# Mutating an antibody Fv against a Methylothermaceae thiamine-binding protein domain-containing protein

Target (residues written without a prefix): MQIQVEFSIVPIGGDPHLARDIARCQQILLEHGLHVELHAMGTNIEGDWDTVMTAIRACHQALHQAGRPRLYGVLKIVSAGDGEKPFEDKVNRVQQFMVAGAD

Starting Fv (H: for heavy, L: for light, each chain numbered sequentially): VH: QVQLQQSGPRLVRPSQTLSLTCAISGDSISGGLSFWSWIRQSPSRGLEWLGRTLLIYEPSNKYAVSVESRITVNPDTSRNQFTLQLNSVTPEDTALYYCARGSQELGSPFVLDYWGQGTLVTVSS VL: QSALTQPASVSGSPGQSITISCTGTSSDFGGGHPVHWYQQHPDKAPKVLLYEVNKRPSGVSSRFSGSKSGNTASLTISGLQAEDQADYHCQSVTSDYLTVFGGGTKLTVL

This is the structural model for those sequences.
Amino acid sequence: MQIQVEFSIVPIGGDPHLARDIARCQQILLEHGLHVELHAMGTNIEGDWDTVMTAIRACHQALHQAGRPRLYGVLKIVSAGDGEKPFEDKVNRVQQFMVAGAD
Amino acid sequence: QVQLQQSGPRLVRPSQTLSLTCAISGDSISGGLSFWSWIRQSPSRGLEWLGRTLLIYEPSNKYAVSVESRITVNPDTSRNQFTLQLNSVTPEDTALYYCARGSQELGSPFVLDYWGQGTLVTVSS
Amino acid sequence: QSALTQPASVSGSPGQSITISCTGTSSDFGGGHPVHWYQQHPDKAPKVLLYEVNKRPSGVSSRFSGSKSGNTASLTISGLQAEDQADYHCQSVTSDYLTVFGGGTKLTVL
Repeated sequence: MQIQVEFSIVPIGGDPHLARDIARCQQILLEHGLHVELHAMGTNIEGDWDTVMTAIRACHQALHQAGRPRLYGVLKIVSAGDGEKPFEDKVNRVQQFMVAGAD
Repeated sequence: QVQLQQSGPRLVRPSQTLSLTCAISGDSISGGLSFWSWIRQSPSRGLEWLGRTLLIYEPSNKYAVSVESRITVNPDTSRNQFTLQLNSVTPEDTALYYCARGSQELGSPFVLDYWGQGTLVTVSS
Repeated sequence: QSALTQPASVSGSPGQSITISCTGTSSDFGGGHPVHWYQQHPDKAPKVLLYEVNKRPSGVSSRFSGSKSGNTASLTISGLQAEDQADYHCQSVTSDYLTVFGGGTKLTVL
């Protein structure tokens, strides 16, 4: 089952500078074959349900092993039947309505 | 336009180290979301993926189980290239060697969208 | 020794349709791991033909289509043409996210 996820992960306590933690998560997500798009509030992920969930767990494990004792995570999940579209298609469709009007 | 240019010796003696270089133009080895891979091809084994490097903030390398004890793939950010070292070669390592890029342009970096020209390496005494 | 099994050769006449199979030996292939296909003409590097089972890069003819059911993926070439004569390789990943290729299939256009 293909899903779209908005993923965020925030260490609780310790060093508040998370750029390295976020970069480490990007690497893990890519190494699981997932499509990723980093933004200011988190990461958009597209991929297979089981692969996404496995990769997110791997992100938590990697940050704990790197000395982060507690992590706060949020997942927003979109699942649909056959024909689920990439993230780009949704944004592009909204932009088309904003410029050209309704289709 | 992305191009991968390979270089390295075409004849290597058994027990020596095979070393190849892949120079990148039109893209950067670092800071991107791309895999940089080595693949080889022989009549008996077809295409065989050997390993890759991913360099976001530090290298993350993965190697095929069959060669993991002998292989190193190194990124070189100053020259915008990556290298293959394969130690203790035997005649079974004779093959056509390719470097390749995988990027999210075709879904995921497992999809190898640009390939080098190939280097035929012979391992013989 | 490839983790993905392809027939060594396939042949067809111009205008026919042919199918090349790619069969995995583990549940990884049936566990949602996508398959990718490469076309390789003589003395050339492989190029992406299909990715994520059935998606075509820009410039690839709609005569090329793909499917996957269980542990078997298929590449179908309809309306076979002389220039389709090439080697075809499937690719996927192991459960540890290591890349694997099939043994390759030589297509001969008669």

Every structure and effect below was predicted by computation, not measured.

## H:S30I/H:F35Y/H:G107R/L:Y97F

The first mutant carried H:S30I/H:F35Y/H:G107R/L:Y97F, and predicted binding declined. In CDR-H3, glycine had only grazed H35, whereas H:R107 hydrogen-bonded to it and formed salt bridges with E37 and E46. H:Y35 bonded to the backbone of L30 and E31, L:F97 stayed on H32, and H:I30 made no lasting contact. However, H:L54 and H:I56 lost their packing against Q27, which may have offset the gains.

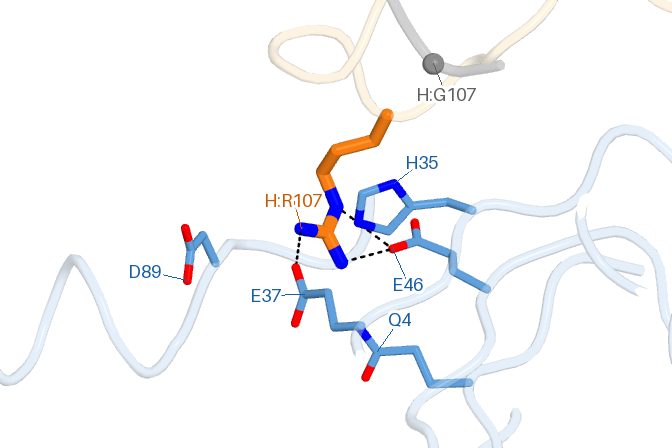
H:G107R near target H35, E37 and E46, with the old side chain gray, the new one orange and target residues blue. These views use one predicted model apiece and draw its polar contacts as dashes; only those that persist from model to model count as bonds in the text.

## H:F35M/H:L54Q/H:Q104S/L:Y97N

The H:F35M/H:L54Q/H:Q104S/L:Y97N mutant was predicted to fall far short of the running best, still the starting design. The original residues had rested against Q27, L30, E31, H32 and H35, with H:Q104 also bonding to the V36 backbone. No reliable pose emerged, so the loss could not be traced to particular contacts.

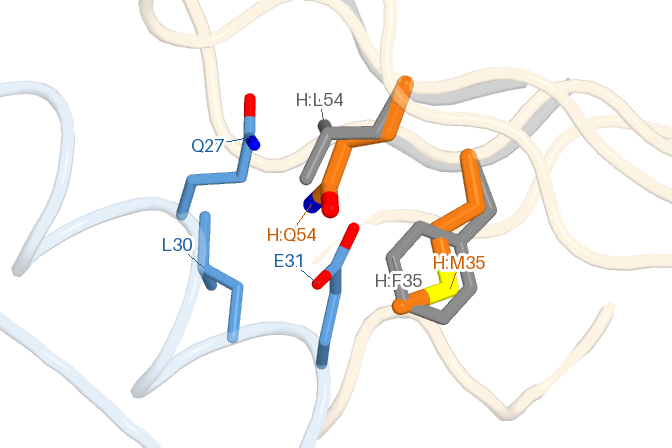
H:L54Q and H:F35M laid onto the earlier pose, beside target Q27, L30 and E31.

## H:P109T

With H:P109T, modelled recognition of the target improved. Proline in CDR-H3 had simply leaned on L30, while threonine hydrogen-bonded to that helical residue's backbone, and H:R52 gained a salt bridge with E31. A small polar side chain plausibly suited this spot because, unlike proline, it can engage exposed backbone. This became the running best.

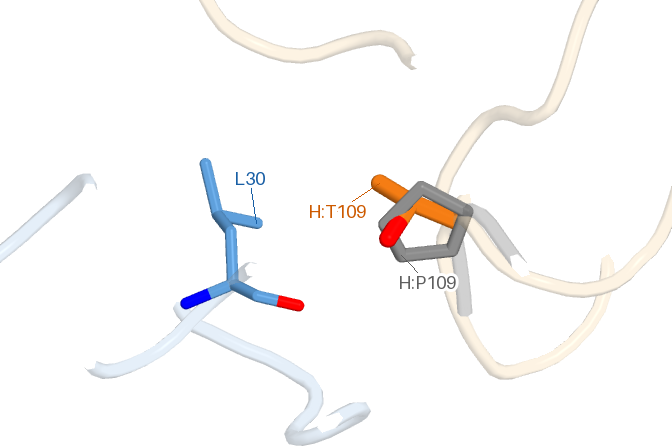
H:P109T beside target L30.

## H:S108H/H:T109I/H:F110H

Next came H:S108H/H:T109I/H:F110H, and computed binding dropped sharply. H:H108 and H:H110 bonded to the backbone of G33 and E31, respectively, but isoleucine replaced the hydrogen bond to L30 with plain packing. H:G107 also lost its backbone bond to H35, suggesting that the altered loop sat less well against the target's strand.

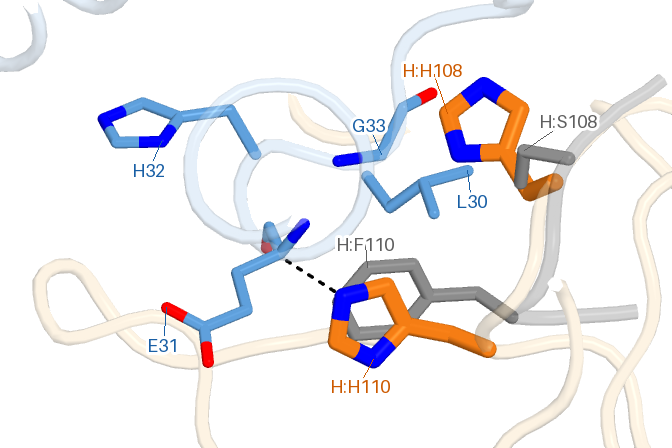
H:F110H and H:S108H with target L30, E31, H32 and G33.

## H:S108L

Assessed alone, H:S108L was predicted to underperform the running best by a wide margin. Serine had nestled against G33, whereas leucine lay on H35. The H:G107 backbone bond to H35 disappeared, as did the contacts of H:F35 and H:R52 with E31. The extra bulk probably pushed the loop out of position.

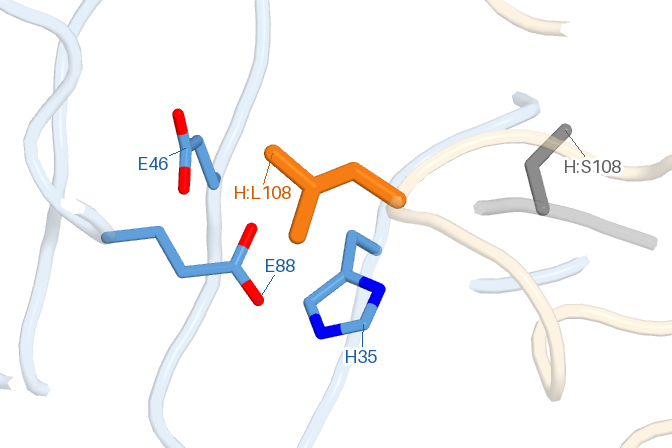
H:S108L near target H35, E46 and E88, with the old binder laid onto the new pose.

## H:L33D/H:Y57F/L:G31S

In the H:L33D/H:Y57F/L:G31S mutant, predicted recognition roughly equalled that of the running best, which was retained. H:D33 only brushed L30, as leucine had, H:F57 kept R20 and added A19, and L:S31 had no stable contact. New CDR-H2 backbone bonds to Q27 may have balanced the loss of the H:R52 salt bridge.

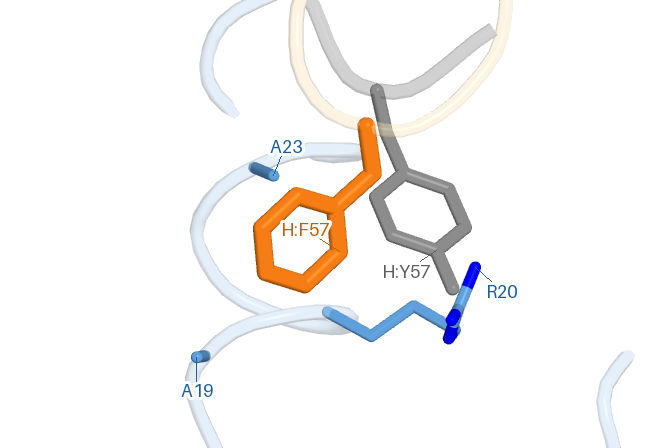
H:Y57F beside target A19, R20 and A23.

## H:R52Y/H:L54N/H:Q104L

Introducing H:R52Y/H:L54N/H:Q104L caused a steep decline in expected binding. It removed the arginine paired with E31, the leucine lying across Q27, L30 and E31, and the glutamine bonded to the V36 backbone. A leucine side chain cannot supply that bond, but without a trustworthy pose the cause remained uncertain.

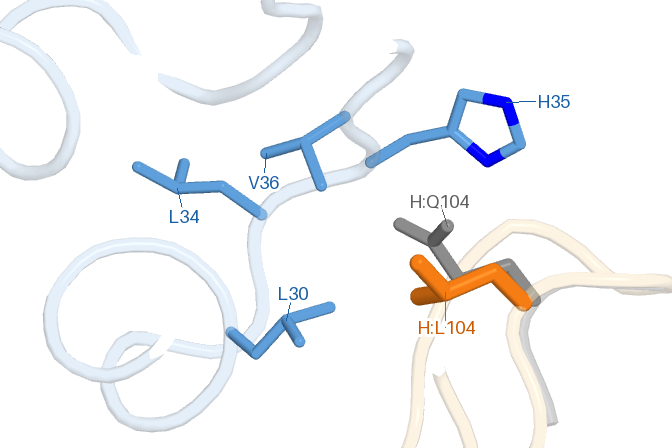
H:Q104L laid onto the earlier pose, among target L30, L34, H35 and V36.

## H:I29K/H:Y57F/H:G107R/L:H33K

The H:I29K/H:Y57F/H:G107R/L:H33K mutant trailed the running best in the predictions. H:R107 again paired with E37 and E46 and engaged H35, but lacked the backbone bond glycine had made to H35. Neither lysine found a steady partner, H:F57 eased away from R20, and H:I56 left A23 and Q26. Once more, added salt bridges came with lost packing on the helix.

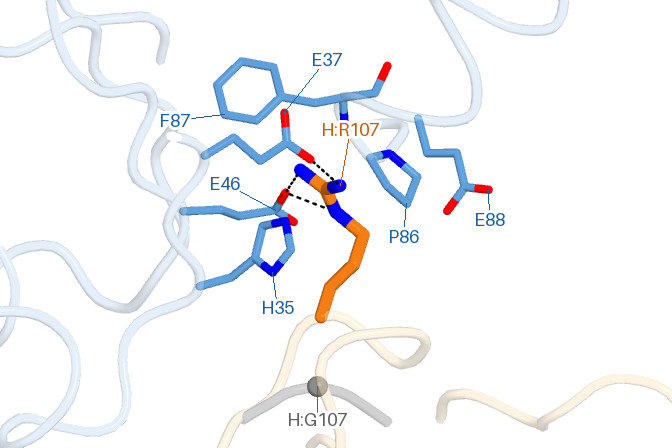
H:G107R with target H35, E37, E46 and P86.

## H:L33Y/H:E58G/L:G31N/L:V93I

With H:L33Y/H:E58G/L:G31N/L:V93I, computed recognition surpassed that of the running best. In CDR-H1, leucine had scarcely reached L30, whereas H:Y33 packed against L30 and V36 and hydrogen-bonded to Q26, spanning helix and strand. H:G58 and L:N31 made only glancing contacts, and L:I93 had no steady one. Tyrosine was therefore the likeliest contributor, though it was not tested alone. The H:R52 salt bridge was lost, and all four mutations were carried forward.

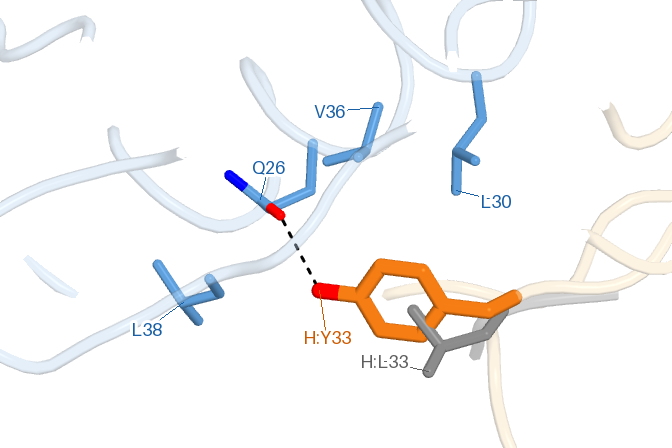
H:L33Y among target Q26, L30, V36 and L38.

## H:P59G/H:T109P/H:F110L

The binder then received H:P59G/H:T109P/H:F110L, and predicted binding weakened. Proline packed against L30 and G33, where threonine had by now been only skimming L30, and H:L110 kept phenylalanine's contact with G33. H:G59 remained marginal, but its neighbour H:S60 lost both its packing on Q27 and its hydrogen bond to E31. A looser CDR-H2 or the loss of polarity at H:109 could have been responsible.

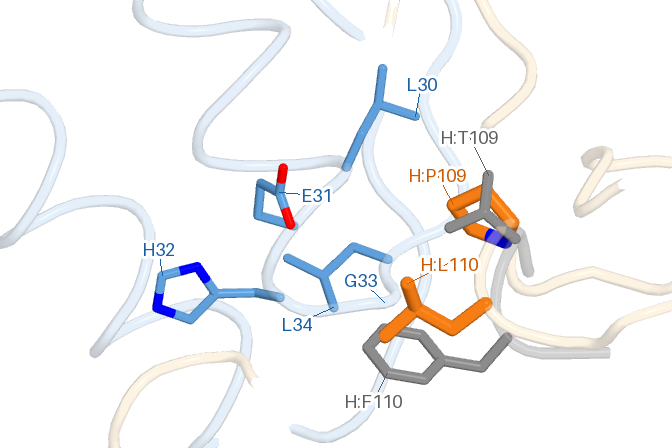
H:F110L and H:T109P beside target L30 through L34.

## H:F35V/H:Q104W/H:G107Y

When modelled, H:F35V/H:Q104W/H:G107Y performed far below the running best. Tryptophan covered H35, V36 and E37, and tyrosine lay against H35, but the H:Q104 bond to V36 and the H:G107 bond to H35 were gone. The shorter H:V35 also let go of L30. Aromatic packing seemed a poor substitute for hydrogen bonding along this strand.

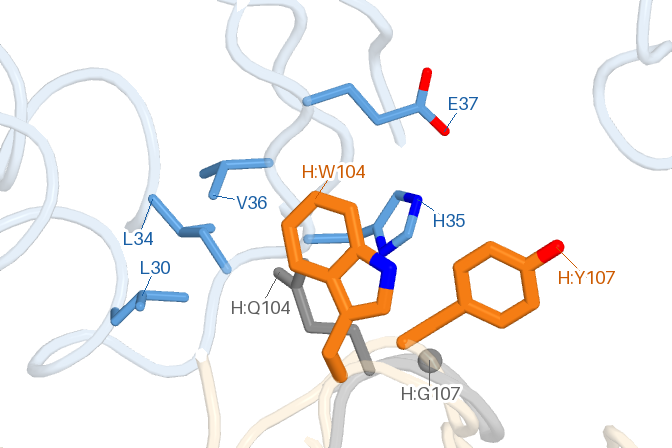
H:Q104W and H:G107Y with target L30, H35, V36 and E37.

## H:S34Q/H:T109N/H:F110L

In the H:S34Q/H:T109N/H:F110L mutant, predicted recognition improved, making it the running best. H:Q34 had no steady contact, H:N109 lightly touched L30 and G33, and H:L110 stayed on G33. Elsewhere, H:S60 gained packing on E31 and L:Y97 on T51, while CDR-H3 shed some packing. These shifts did not clearly explain the gain, but H:F110L had now appeared in both a losing and a winning combination.

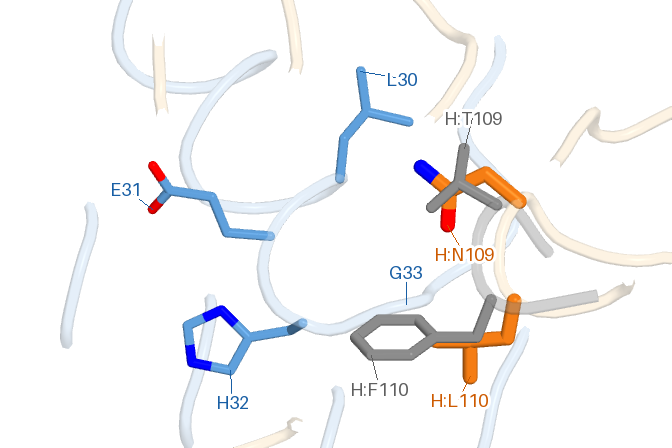
H:F110L and H:T109N beside target L30, E31, H32 and G33.

## H:R52M

The single mutation H:R52M brought a large fall in computed binding. Arginine had been making only slight contact with E31, and methionine did the same, so direct contacts did not account for it. H:I56 lost its backbone bond to Q27 and its packing on L30, and H:Y57 left R24. The arginine may have been helping to hold CDR-H2 in shape.

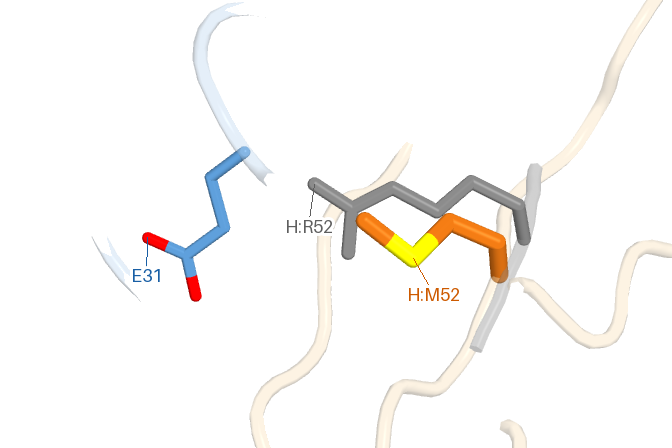
H:R52M near target E31.

## H:G107R

Tested by itself, H:G107R was predicted to perform much like the running best and was not kept. This time arginine preserved the backbone bond to H35, while adding side-chain contacts there and a salt bridge with E46. H:Q104 exchanged its packing on H35 and V36 for hydrogen bonds to L34 and H35. Exposed salt bridges often barely repay the cost of shedding water, which might explain the lack of benefit.

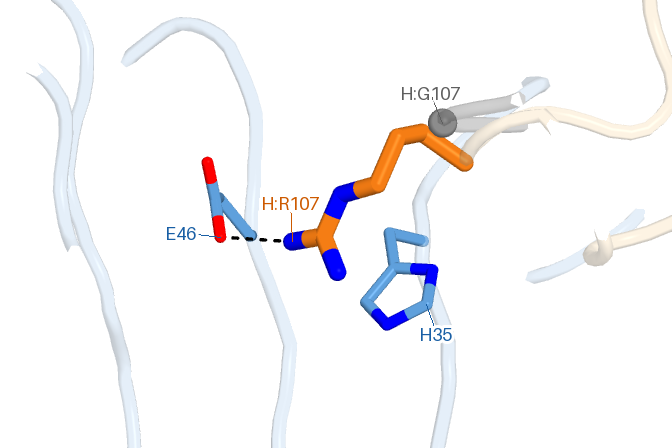
H:G107R with target H35 and E46.

## H:Y57F/H:S108R/L:Y97H

With H:Y57F/H:S108R/L:Y97H, modelled recognition was far poorer than in the running best. H:F57 retained tyrosine's helix packing, and L:H97 stayed on H32. H:R108 gave up serine's bond to the G33 backbone to reach H35 and E46, and H:G107 lost its bond to H35. That loss had accompanied every larger residue at H:108, making arginine the main suspect.

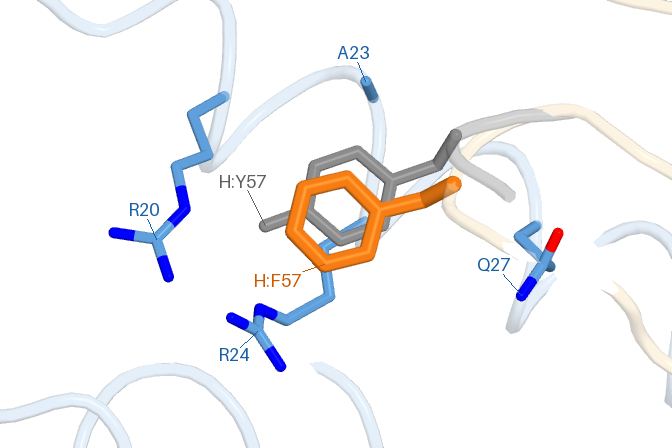
H:Y57F against target R20, A23, R24 and Q27.

## H:Y33L/H:G58E/H:L110F/L:N31G

H:Y33L/H:G58E/H:L110F/L:N31G restored four starting residues, and expected binding declined. H:L33 kept L30 but lost Q26 and V36, and H:E58 lacked the backbone bond that glycine had been making to Q27. H:F110 added packing on E31, while L:G31 drifted from D48. The result supported a role for H:Y33 and H:G58 without isolating either.

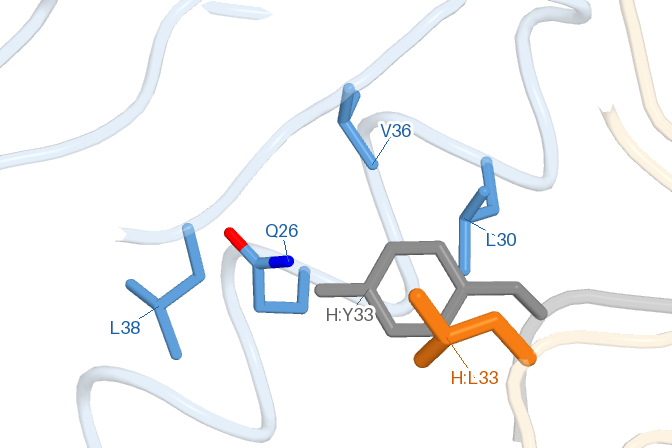
H:Y33L among target Q26, L30, V36 and L38.

## H:N109T/L:N31Y/L:G32A

The H:N109T/L:N31Y/L:G32A mutant was predicted to underperform the running best. CDR-L1, previously on the fringe, now bonded to the M1 backbone through L:Y31 and packed against D48 through L:A32. H:T109, like asparagine, only grazed L30. Meanwhile H:I56 left L30, and H:Y57 left R24 and Q27, so the light-chain gains may have come at the expense of CDR-H2.

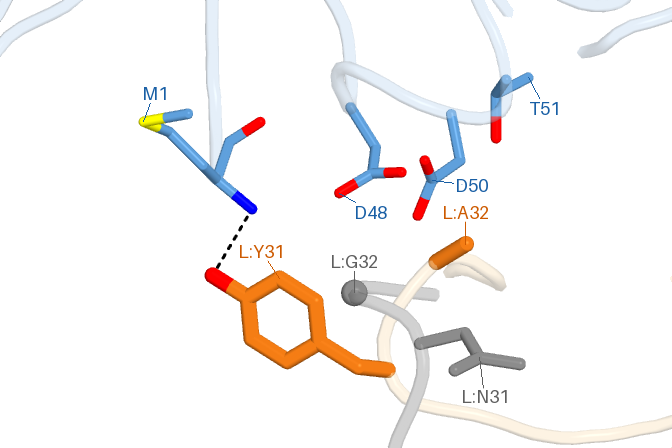
L:G32A and L:N31Y near target M1, D48, D50 and T51.

## What this target wants from a binder

The overall best design carried H:L33Y/H:S34Q/H:E58G/H:P109N/H:F110L/L:G31N/L:V93I. It had a confidently modelled interface and was predicted to bind far better than the start.

Final Fv: VH: QVQLQQSGPRLVRPSQTLSLTCAISGDSISGGYQFWSWIRQSPSRGLEWLGRTLLIYGPSNKYAVSVESRITVNPDTSRNQFTLQLNSVTPEDTALYYCARGSQELGSNLVLDYWGQGTLVTVSS VL: QSALTQPASVSGSPGQSITISCTGTSSDFGNGHPVHWYQQHPDKAPKVLLYEVNKRPSGVSSRFSGSKSGNTASLTISGLQAEDQADYHCQSITSDYLTVFGGGTKLTVL

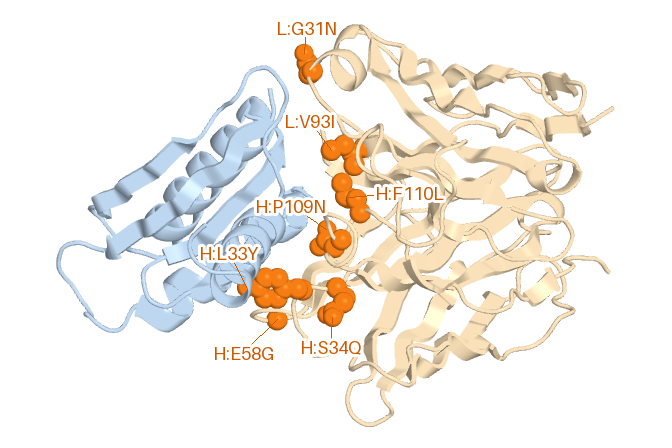
The final complex, with the target pale blue, the binder pale orange and side chains that differ from the start as orange spheres.

The predictions favored a heavy-chain grip on the helix from R20 to H32 and the adjoining strand at H35 and V36. On the helix, that meant hydrophobic side chains around L30 (H:F35, H:L54 and H:I56), an aromatic ring at H:57, backbone bonds from H:I56 and H:G58 to Q27, and a small hydroxyl residue, H:S60, for E31. Tyrosine at H:33 linked helix and strand, and L:Y97 covered H32 and T51. Arginine was preferred at H:52 despite its slight direct contact.

In CDR-H3, the predictions favored glutamine at H:104 for the V36 backbone, an intact backbone bond from H:107 to H35, a small serine at H:108 and a compact polar residue at H:109, with leucine sufficient at H:110. They disfavored bulk at H:108 and every combination that replaced H:Q104. Extra salt bridges to E37 or E46 and extra CDR-L1 contacts brought no predicted gain in the mutants that made them.